Editing an antibody Fv against an archaeal GIY-YIG nuclease family protein

Target nuclease: MEKDEIIKEIENRVNSAKEKKYTIWTIGITDNLKRRKKEHDNPKHWKDWKADTEEIARNVEKHFLDKRMKGDTGGGDTPNYVYIF

Starting Fv: VH: EVQLVESGGGLVQPGGSLRLSCAASGFTSDIDYGHWVRQAPGKGLEWVASIFISLGLTSYADSVKGRFTISADTSKNTAYLQMNSLRAEDTAVYYCAREEFRISGLSYYPAGMDYWGQGTLVTVSS VL: DIQMTQSPSSLSASVGDRVTITCRASQSIYDRLAWYQQKPGKAPKLLIYSASTLQSGVPSRFSGSRSGTDFTLTISSLQPEDFATYYCQQIDDIPLTFGQGTKVEIK

The two are predicted to dock like this:
């Protein structure tokens, strides 16, 4: 997926929740969705998207950090998945 | 030691322009916000503008949108506030501030303006 | 916009008194609240972040608490150097609004 597609999907997900607030969500990037989801104890509201490039994933992450989402540590070797929870 | 030093304040006529600078030193992170916060004489604090320094993404209070522009030059460790079409109600002490991200467990997040400059006075008067 | 209603606007207290200042947010901000101290002619100084976490170097007589959208700054035993104006700020969403401030005067 391209940057603007993932951004719109995340905006739609946040705005469809009961609490329409970015600051309650955590955003991160990873090269391994199963490992990362397990590290967070399989969060109930997990959503993820595959970016076309690592650069796109990083830019989506930074966009939502600017909207004051929580960040997540780690990311793997060549992270091209974006996730929120 | 982290320091922020504002400069560029002064007396200006209504409709005029002024550029404030905020020179930063001692910061070790590139994941933070720069802010401008103002305080009119005898009044409370008012948030003016923010910049996410690494991305250059900006936000503004409604009272200054279209007139003020926040920017940063990371090569000089300096943030700026360009103020155009100044009005008497813009008279205030202008503080620059930095908001560094805090770490809690696996997460990190912005948590408040932990560094402030000394302030620079802007007076808009005929 | 999220409005922060701070009270009282001023208070007078003696050294050693327990002082309590409150802020109410117009909507949920979770723990996204900071408290600042400002002395005359000086920049604000961060005291508390995340509603209840004490900033490094701040004396332990300062504490913060949250109940829903109500936030409290407490000074357990007021000292002469605590004469200042105190501000809350929500940092949940732009605009990053401050309360009106509480001026604390030593009686």
């Amino acid at each position: 997926m391209e940057k603007d597609e993932i951004i719109k999907e995340i905006e739609n997900r946040v705005n469809s929740a009961k609490e329409k607030k970015y600051t309650i969500w955590t955003i991160g990037i990873t090269d391994n969705l199963k490992r990362r989801k397990k590290e967070h104890d399989n969060p109930k509201h997990w959503k993820d998207w595959k970016a076309d490039t690592e650069e796109i994933a990083r830019n989506v992450e930074k966009h939502f950090l600017d909207k004051r989402m929580k960040g997540d540590t780690g990311g793997g070797d060549t992270p091209n998945y974006v996730y929120i929870f | 030691e982290v320091q922020l030093v504002e400069s560029g304040g002064g007396l200006v006529q209504p409709g005029g322009s002024l550029r404030l600078s905020c020179a930063a030193s001692g910061f070790t992170s590139d994941i933070d916000y720069g802010h401008w916060v103002r305080q009119a004489p005898g009044k409370g604090l008012e948030w003016v503008a923010s910049i996410f320094i690494s991305l250059g993404l900006t936000s503004y209070a409604d009272s200054v949108k279209g007139r003020f522009t926040i920017s940063a030059d990371t090569s000089k460790n300096t943030a700026y506030l360009q103020m155009n079409s100044l009005r008497a109600e813009d008279t205030a002490v202008y503080y620059c501030a930095r908001e560094e991200f805090r770490i809690s467990g696996l997460s990190y997040y912005p948590a408040g303006m932990d560094y402030w400059g000394q302030g620079t006075l802007v007076t808009v008067s005929s | 916009d999220i409005q922060m209603t701070q009270s009282p606007s001023s208070l007078s207290a003696s050294v050693g008194d327990r002082v309590t200042i409150t802020c109410r947010a117009s909507q949920s901000i979770y723990d996204r609240l900071a408290w600042y101290q400002q002395k005359p002619g000086k920049a604000p100084k961060l005291l508390i972040y995340s509603a209840s976490t004490l900033q490094s170097g701040v004396p332990s007589r300062f504490s913060g608490s949250r109940s829903g959208t109500d936030f409290t700054l407490t000074i357990s035993s007021l000292q002469p150097e605590d004469f200042a104006t105190y501000y809350c700020q929500q940092i949940d969403d732009i605009p990053l609004t401050f309360g009106q401030g509480t001026k604390v005067e030593i009686k």

Antibody residues are marked VH or VL and numbered sequentially along each chain; unmarked residues belong to the target. The site spans helical Lys62, Leu65 and Asp66, the following stretch from Arg68 to Thr73, His40, and a patch from Glu19 to Ile24. VH covers most of it, while VL takes that last patch and shares Arg68 and Lys70.

Every statement about binding rests on a prediction: structures and outcomes alike are computed, not measured. Each mutant is made from the best design so far, called the parent.

Mutant 1. The edit is VH Tyr108 to Ile. This CDR-H3 tyrosine lies against Leu65 and Gly71 through Thr73. The variant is predicted to bind about as well, and the parent stays. Isoleucine keeps only the packing and backbone hydrogen bond with Gly71, which may suffice in this background.

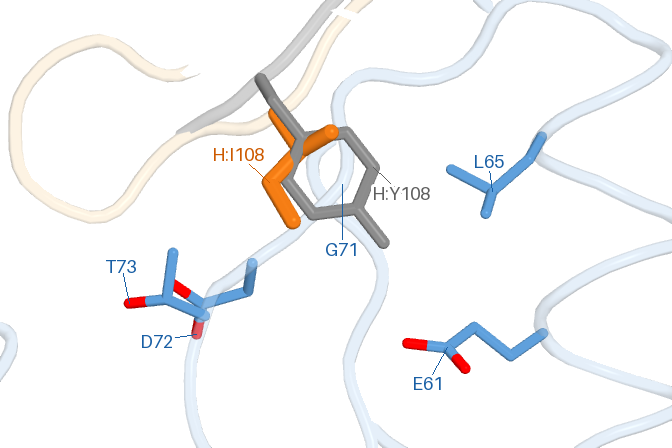
VH Tyr108 to Ile near Leu65 and Gly71, with the old side chain gray, the new one orange and target residues blue. Here and below, any dashes link polar atoms that lie close in one sampled model; some don't hold up in repeat predictions, and the text doesn't count them.

Mutant 2. VL Gln27 to Arg changes a CDR-L1 residue that grazes Lys21. The mutant is expected to bind less avidly than the parent. It has no reliable modelled placement, so repulsion between arginine and Lys21 is only a guess.

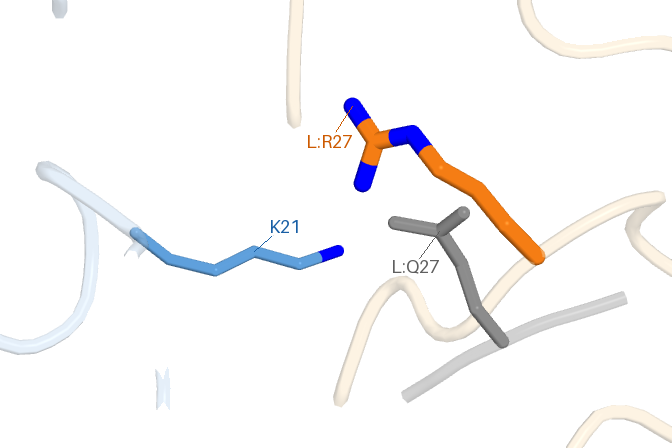
VL Gln27 to Arg beside Lys21.

Mutant 3. VL Asp93 to Glu lengthens a CDR-L3 acid that has no lasting target contact. The variant is modelled to associate more readily and becomes the parent. Glutamate forms a salt bridge with Lys21, probably because its extra methylene brings the charge within reach.

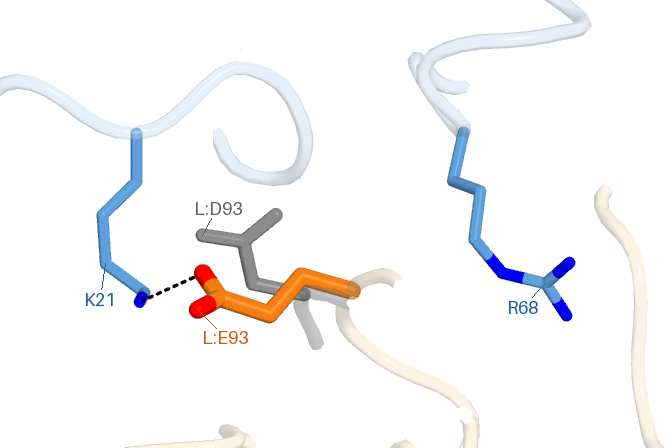
VL Asp93 to Glu near Lys21 and Arg68.

Mutant 4. The edits are VH Tyr33 to Glu, VH Leu57 to Tyr and VH Phe101 to Leu. The original tyrosine hydrogen-bonds to Leu65's backbone, the leucine touches Asp66, and the phenylalanine has no steady partner. This variant is predicted to bind far worse. No dependable complex emerges, though placing an acid near Asp66 is one plausible cause.

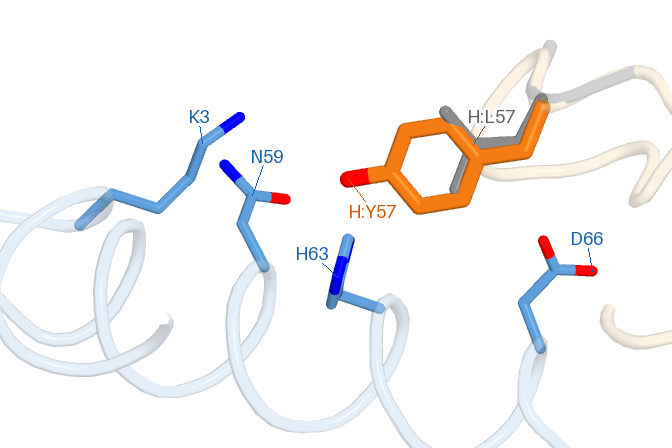
VH Leu57 to Tyr, overlaid on the parent's pose, near His63 and Asp66.

Mutant 5. VH Leu55 to Trp, VH Ile103 to Leu and VH Tyr108 to His alter, respectively, a Lys62 contact, an unengaged position and the ring spanning Leu65 and Gly71 through Thr73. The mutant is expected to bind less avidly. Tryptophan adds Leu65, but histidine holds only Gly71, so the lost packing may outweigh the gain.

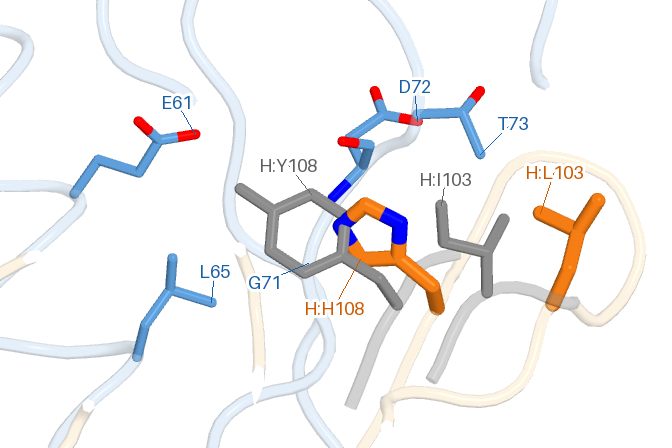
VH Tyr108 to His and VH Ile103 to Leu near Gly71 and Thr73.

Mutant 6. VH Phe52 to Leu and VH Leu57 to Met change residues that together cover Leu65 and Asp66, while VH Leu106 to Phe changes one meeting His40 and Thr73. The variant is modelled to associate less readily. Methionine retains Asp66 and the new phenylalanine adds Glu39, but VH Leu52 only brushes Asp66. Losing that ring from the helix is the likeliest cost.

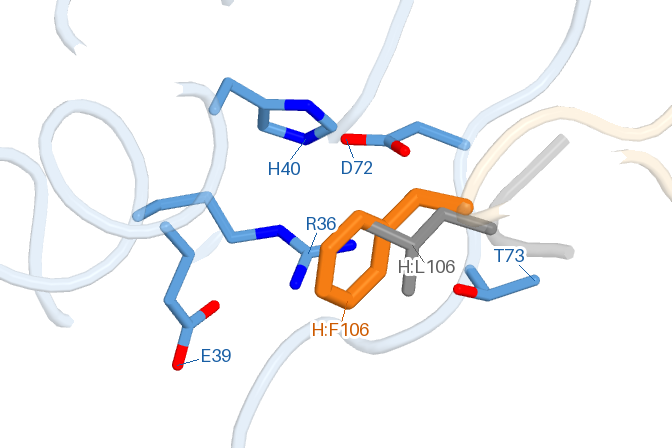
VH Leu106 to Phe near Glu39, His40 and Thr73.

Mutant 7. The edits are VH Leu57 to Ser, VH Gly105 to Pro and VL Ser28 to Glu. Beforehand, leucine touches Asp66, glycine has no steady partner and serine grazes Lys21. Predicted binding is worse. Each new residue makes a hydrogen bond, but VH Leu106 loses its backbone bonds to Thr73, perhaps because the neighboring proline reshapes the loop.

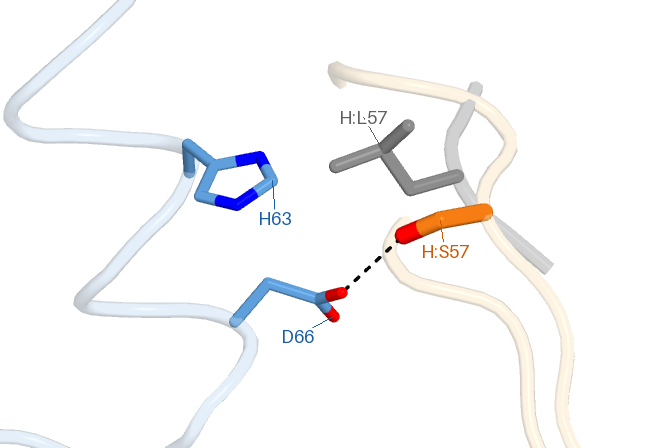
VH Leu57 to Ser near His63 and Asp66.

Mutant 8. VH Tyr108 to Ile returns, now alongside VL Glu93, again removing the ring from Leu65 and Gly71 through Thr73. The mutant is expected to bind less avidly than the parent. Only Gly71 remains in contact, as before, so the contacts do not explain why the edit now carries a cost.

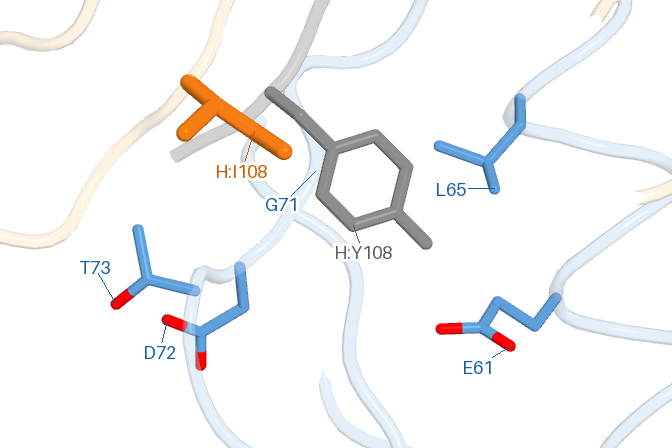
VH Tyr108 to Ile near Leu65, Gly71 and Thr73.

Mutant 9. VH Glu99 to Thr, VL Arg32 to His and VL Asp92 to Tyr replace, respectively, a salt bridge to Arg68, a positive charge near Lys70, and an acid bonding to Lys21 and Thr23. The variant is modelled to associate far less readily. Its placement is uncertain; the loss of both acids is a reasonable suspect, but no edit can be singled out.

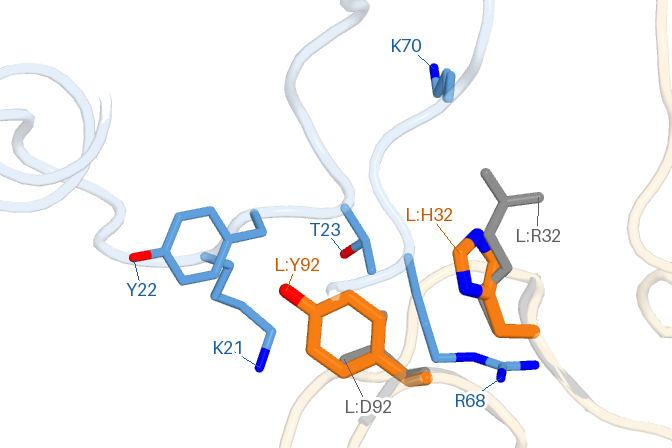
VL Asp92 to Tyr and VL Arg32 to His, overlaid on the parent's pose, near Lys21, Thr23 and Lys70.

Mutant 10. The edits are VH Asp30 to Glu, VH Phe52 to Ile and VL Leu96 to Ile. The aspartate is unengaged, the phenylalanine covers Leu65 and Asp66, and the leucine meets Arg68. Predicted binding is far worse. There is no trustworthy structure to inspect, but beta-branched isoleucine may fit poorly at either packing position.

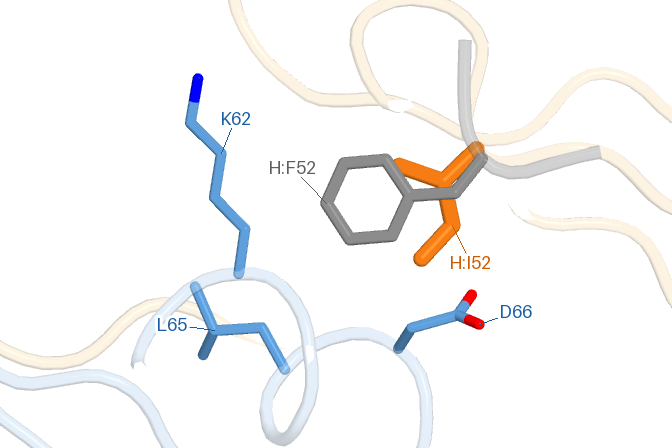
VH Phe52 to Ile, overlaid on the parent's pose, near Leu65 and Asp66.

Mutant 11. VH Tyr33 to Phe removes the CDR-H1 hydroxyl that bonds to Leu65's backbone. The mutant is expected to bind more avidly and becomes the parent. The ring now rests on Asp66, while VH Tyr108 gains a hydrogen bond to Glu61 and VL Tyr30 one to Glu19. Burying a hydroxyl means stripping away its water, a cost the old bond may not repay.

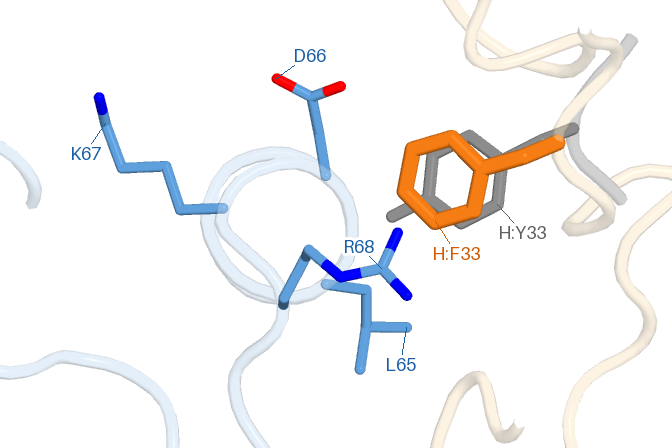
VH Tyr33 to Phe near Leu65 and Asp66.

Mutant 12. The edits are VH Ser54 to Ala, VH Leu57 to Thr and VL Asp92 to Ser. The old serine grazes Lys62, the leucine touches Asp66, and the aspartate bonds to Lys21 and Thr23. The variant is modelled to associate more readily, and all three edits carry forward. Threonine hydrogen-bonds to Asp66. VL Ser92 keeps only packing with Thr23, but VL Gln27 now hydrogen-bonds to Lys21 and VL Arg32 to Thr23. Better polar pairing may explain the gain, which belongs to the set.

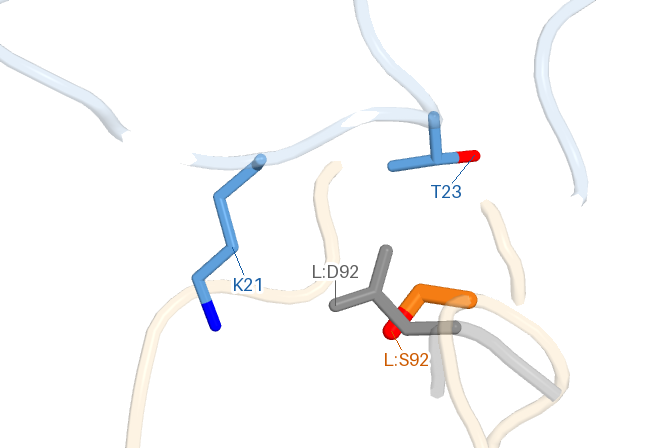
VL Asp92 to Ser near Lys21 and Thr23.

Mutant 13. VH Phe52 to Met replaces the CDR-H2 ring lying across Lys62, Leu65 and Asp66. The variant is predicted to bind worse. Methionine reaches only Asp66, suggesting that this helix face prefers a broad, rigid ring to a flexible chain.

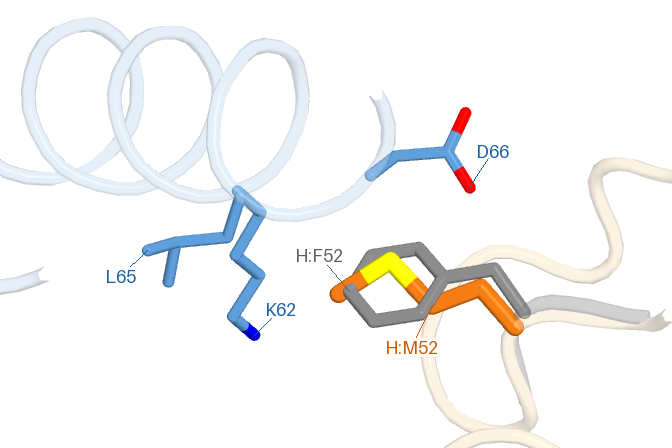
VH Phe52 to Met near Lys62, Leu65 and Asp66.

Mutant 14. The edits are VH Ile31 to Ala, VH Leu55 to Phe and VL Arg32 to Lys. Isoleucine brushes Leu65, leucine meets Lys62, and arginine bonds to Thr23 while lying against Lys70. The mutant is expected to bind far less avidly. Phenylalanine retains Lys62, but alanine loses contact and the new lysine merely touches Thr23. Arginine's reach and hydrogen bonding may matter, although that edit is not tested alone.

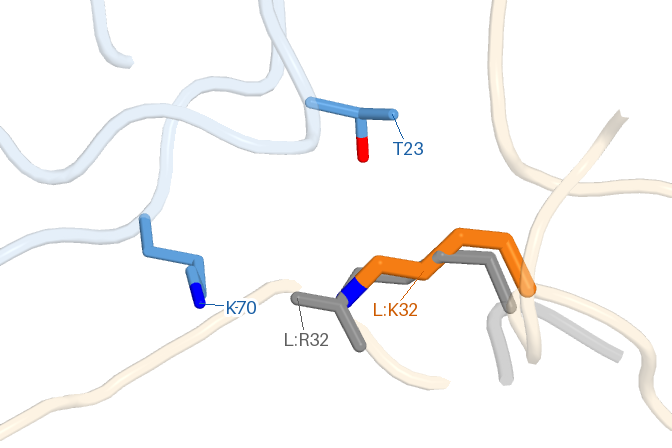
VL Arg32 to Lys near Thr23 and Lys70.

Mutant 15. VH Ile31 to Leu changes a residue that brushes Leu65. The variant is modelled to associate about as readily as the parent, which stays. Leucine makes the same glancing contact, probably too slight for branching to matter.

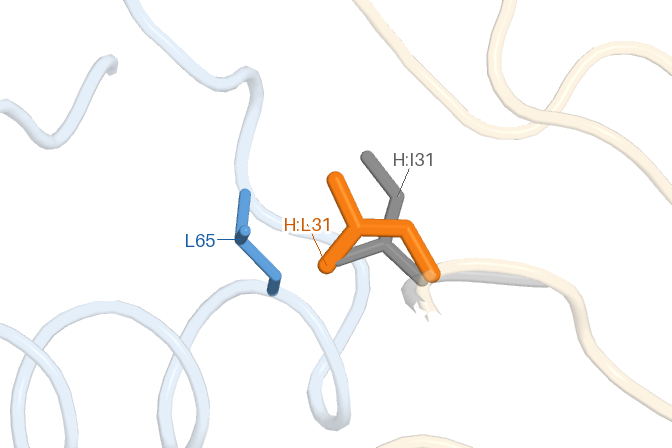
VH Ile31 to Leu beside Leu65.

Mutant 16. VH Ser107 to Ile enlarges a residue skimming Lys70, Gly71 and Asp72. The variant is predicted to bind about as well and is not kept. Isoleucine settles against Lys70 while VL Ser92 loses Thr23, so the changes may cancel.

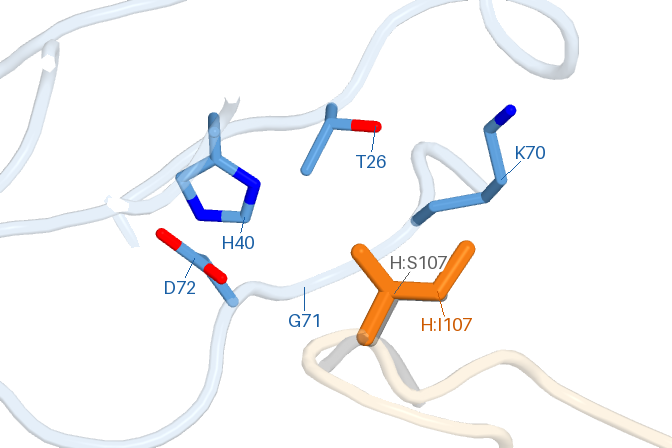
VH Ser107 to Ile near Lys70, Gly71 and Asp72.

Mutant 17. VH Phe52 to Tyr, VH Thr57 to Ser and VL Glu93 to Gly alter the ring on the helix, a hydrogen-bond partner of Asp66 and the salt bridge to Lys21. The mutant is expected to bind far less avidly. Both VH positions keep their contacts, which points toward the lost salt bridge, though the added hydroxyl could also hurt.

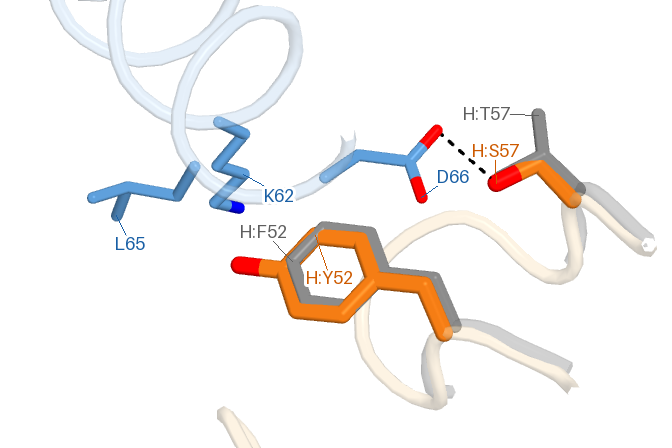
VH Phe52 to Tyr and VH Thr57 to Ser near Lys62, Leu65 and Asp66.

Mutant 18. The edits are VH Phe52 to Trp, VH Leu106 to Phe and VH Ser107 to Asn. The old residues respectively cover the helix, meet His40 and Thr73, and skim the strand around Gly71. The variant is modelled to associate far less readily. Both new rings preserve the earlier contacts, although VH Phe101 loses its packing against Leu65. Crowding is possible, but the contacts do not explain so large a drop.

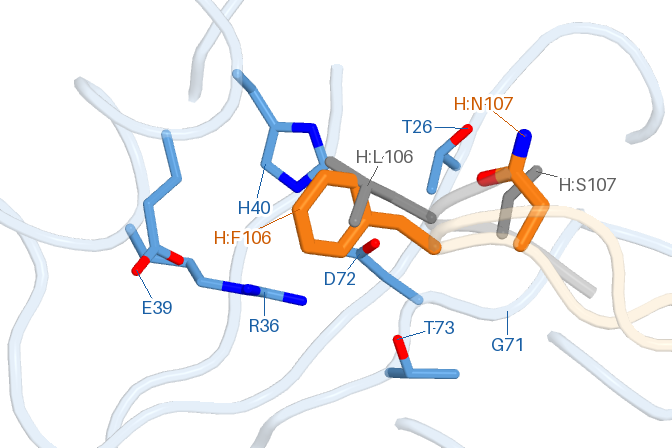
VH Leu106 to Phe and VH Ser107 to Asn near Arg36, His40 and Gly71.

The best design is mutant 12, which has a confidently modelled interface and is predicted to bind far better than the start. It carries VH Tyr33 to Phe, VH Ser54 to Ala, VH Leu57 to Thr, VL Asp92 to Ser and VL Asp93 to Glu.

Final Fv: VH: EVQLVESGGGLVQPGGSLRLSCAASGFTSDIDFGHWVRQAPGKGLEWVASIFIALGTTSYADSVKGRFTISADTSKNTAYLQMNSLRAEDTAVYYCAREEFRISGLSYYPAGMDYWGQGTLVTVSS VL: DIQMTQSPSSLSASVGDRVTITCRASQSIYDRLAWYQQKPGKAPKLLIYSASTLQSGVPSRFSGSRSGTDFTLTISSLQPEDFATYYCQQISEIPLTFGQGTKVEIK

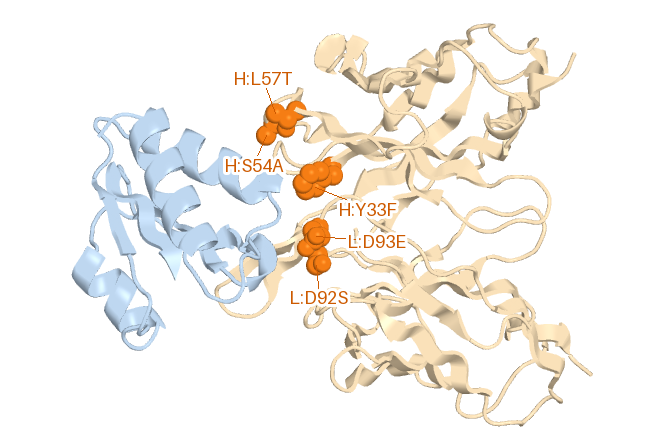
The final complex, with the target pale blue, the Fv pale orange and side chains that differ from the start as orange spheres.

Against the target helix, the predictions favor plain aromatic rings at VH Phe33 and VH Phe52, flanked by VH Leu55 on Lys62 and small, polar VH Thr57 at Asp66. Along the strand and the loop beyond it, they favor VH Tyr108 and a CDR-H3 backbone able to bond to Gly71 and Thr73. The basic residues take acidic partners, VL Glu93 for Lys21 and VH Glu99 for Arg68, while VL Arg32 links Thr23 and Lys70. Single edits support the choices at VH 33, VH 52, VL 93 and, depending on background, VH 108; the rest rely on contacts and combined edits.

The predictions argue against replacing VH Phe52 or placing arginine at VL 27, beside Lys21. More tentatively, they disfavor removing either glutamate, putting proline at VH 105, or enlarging several packed side chains at once.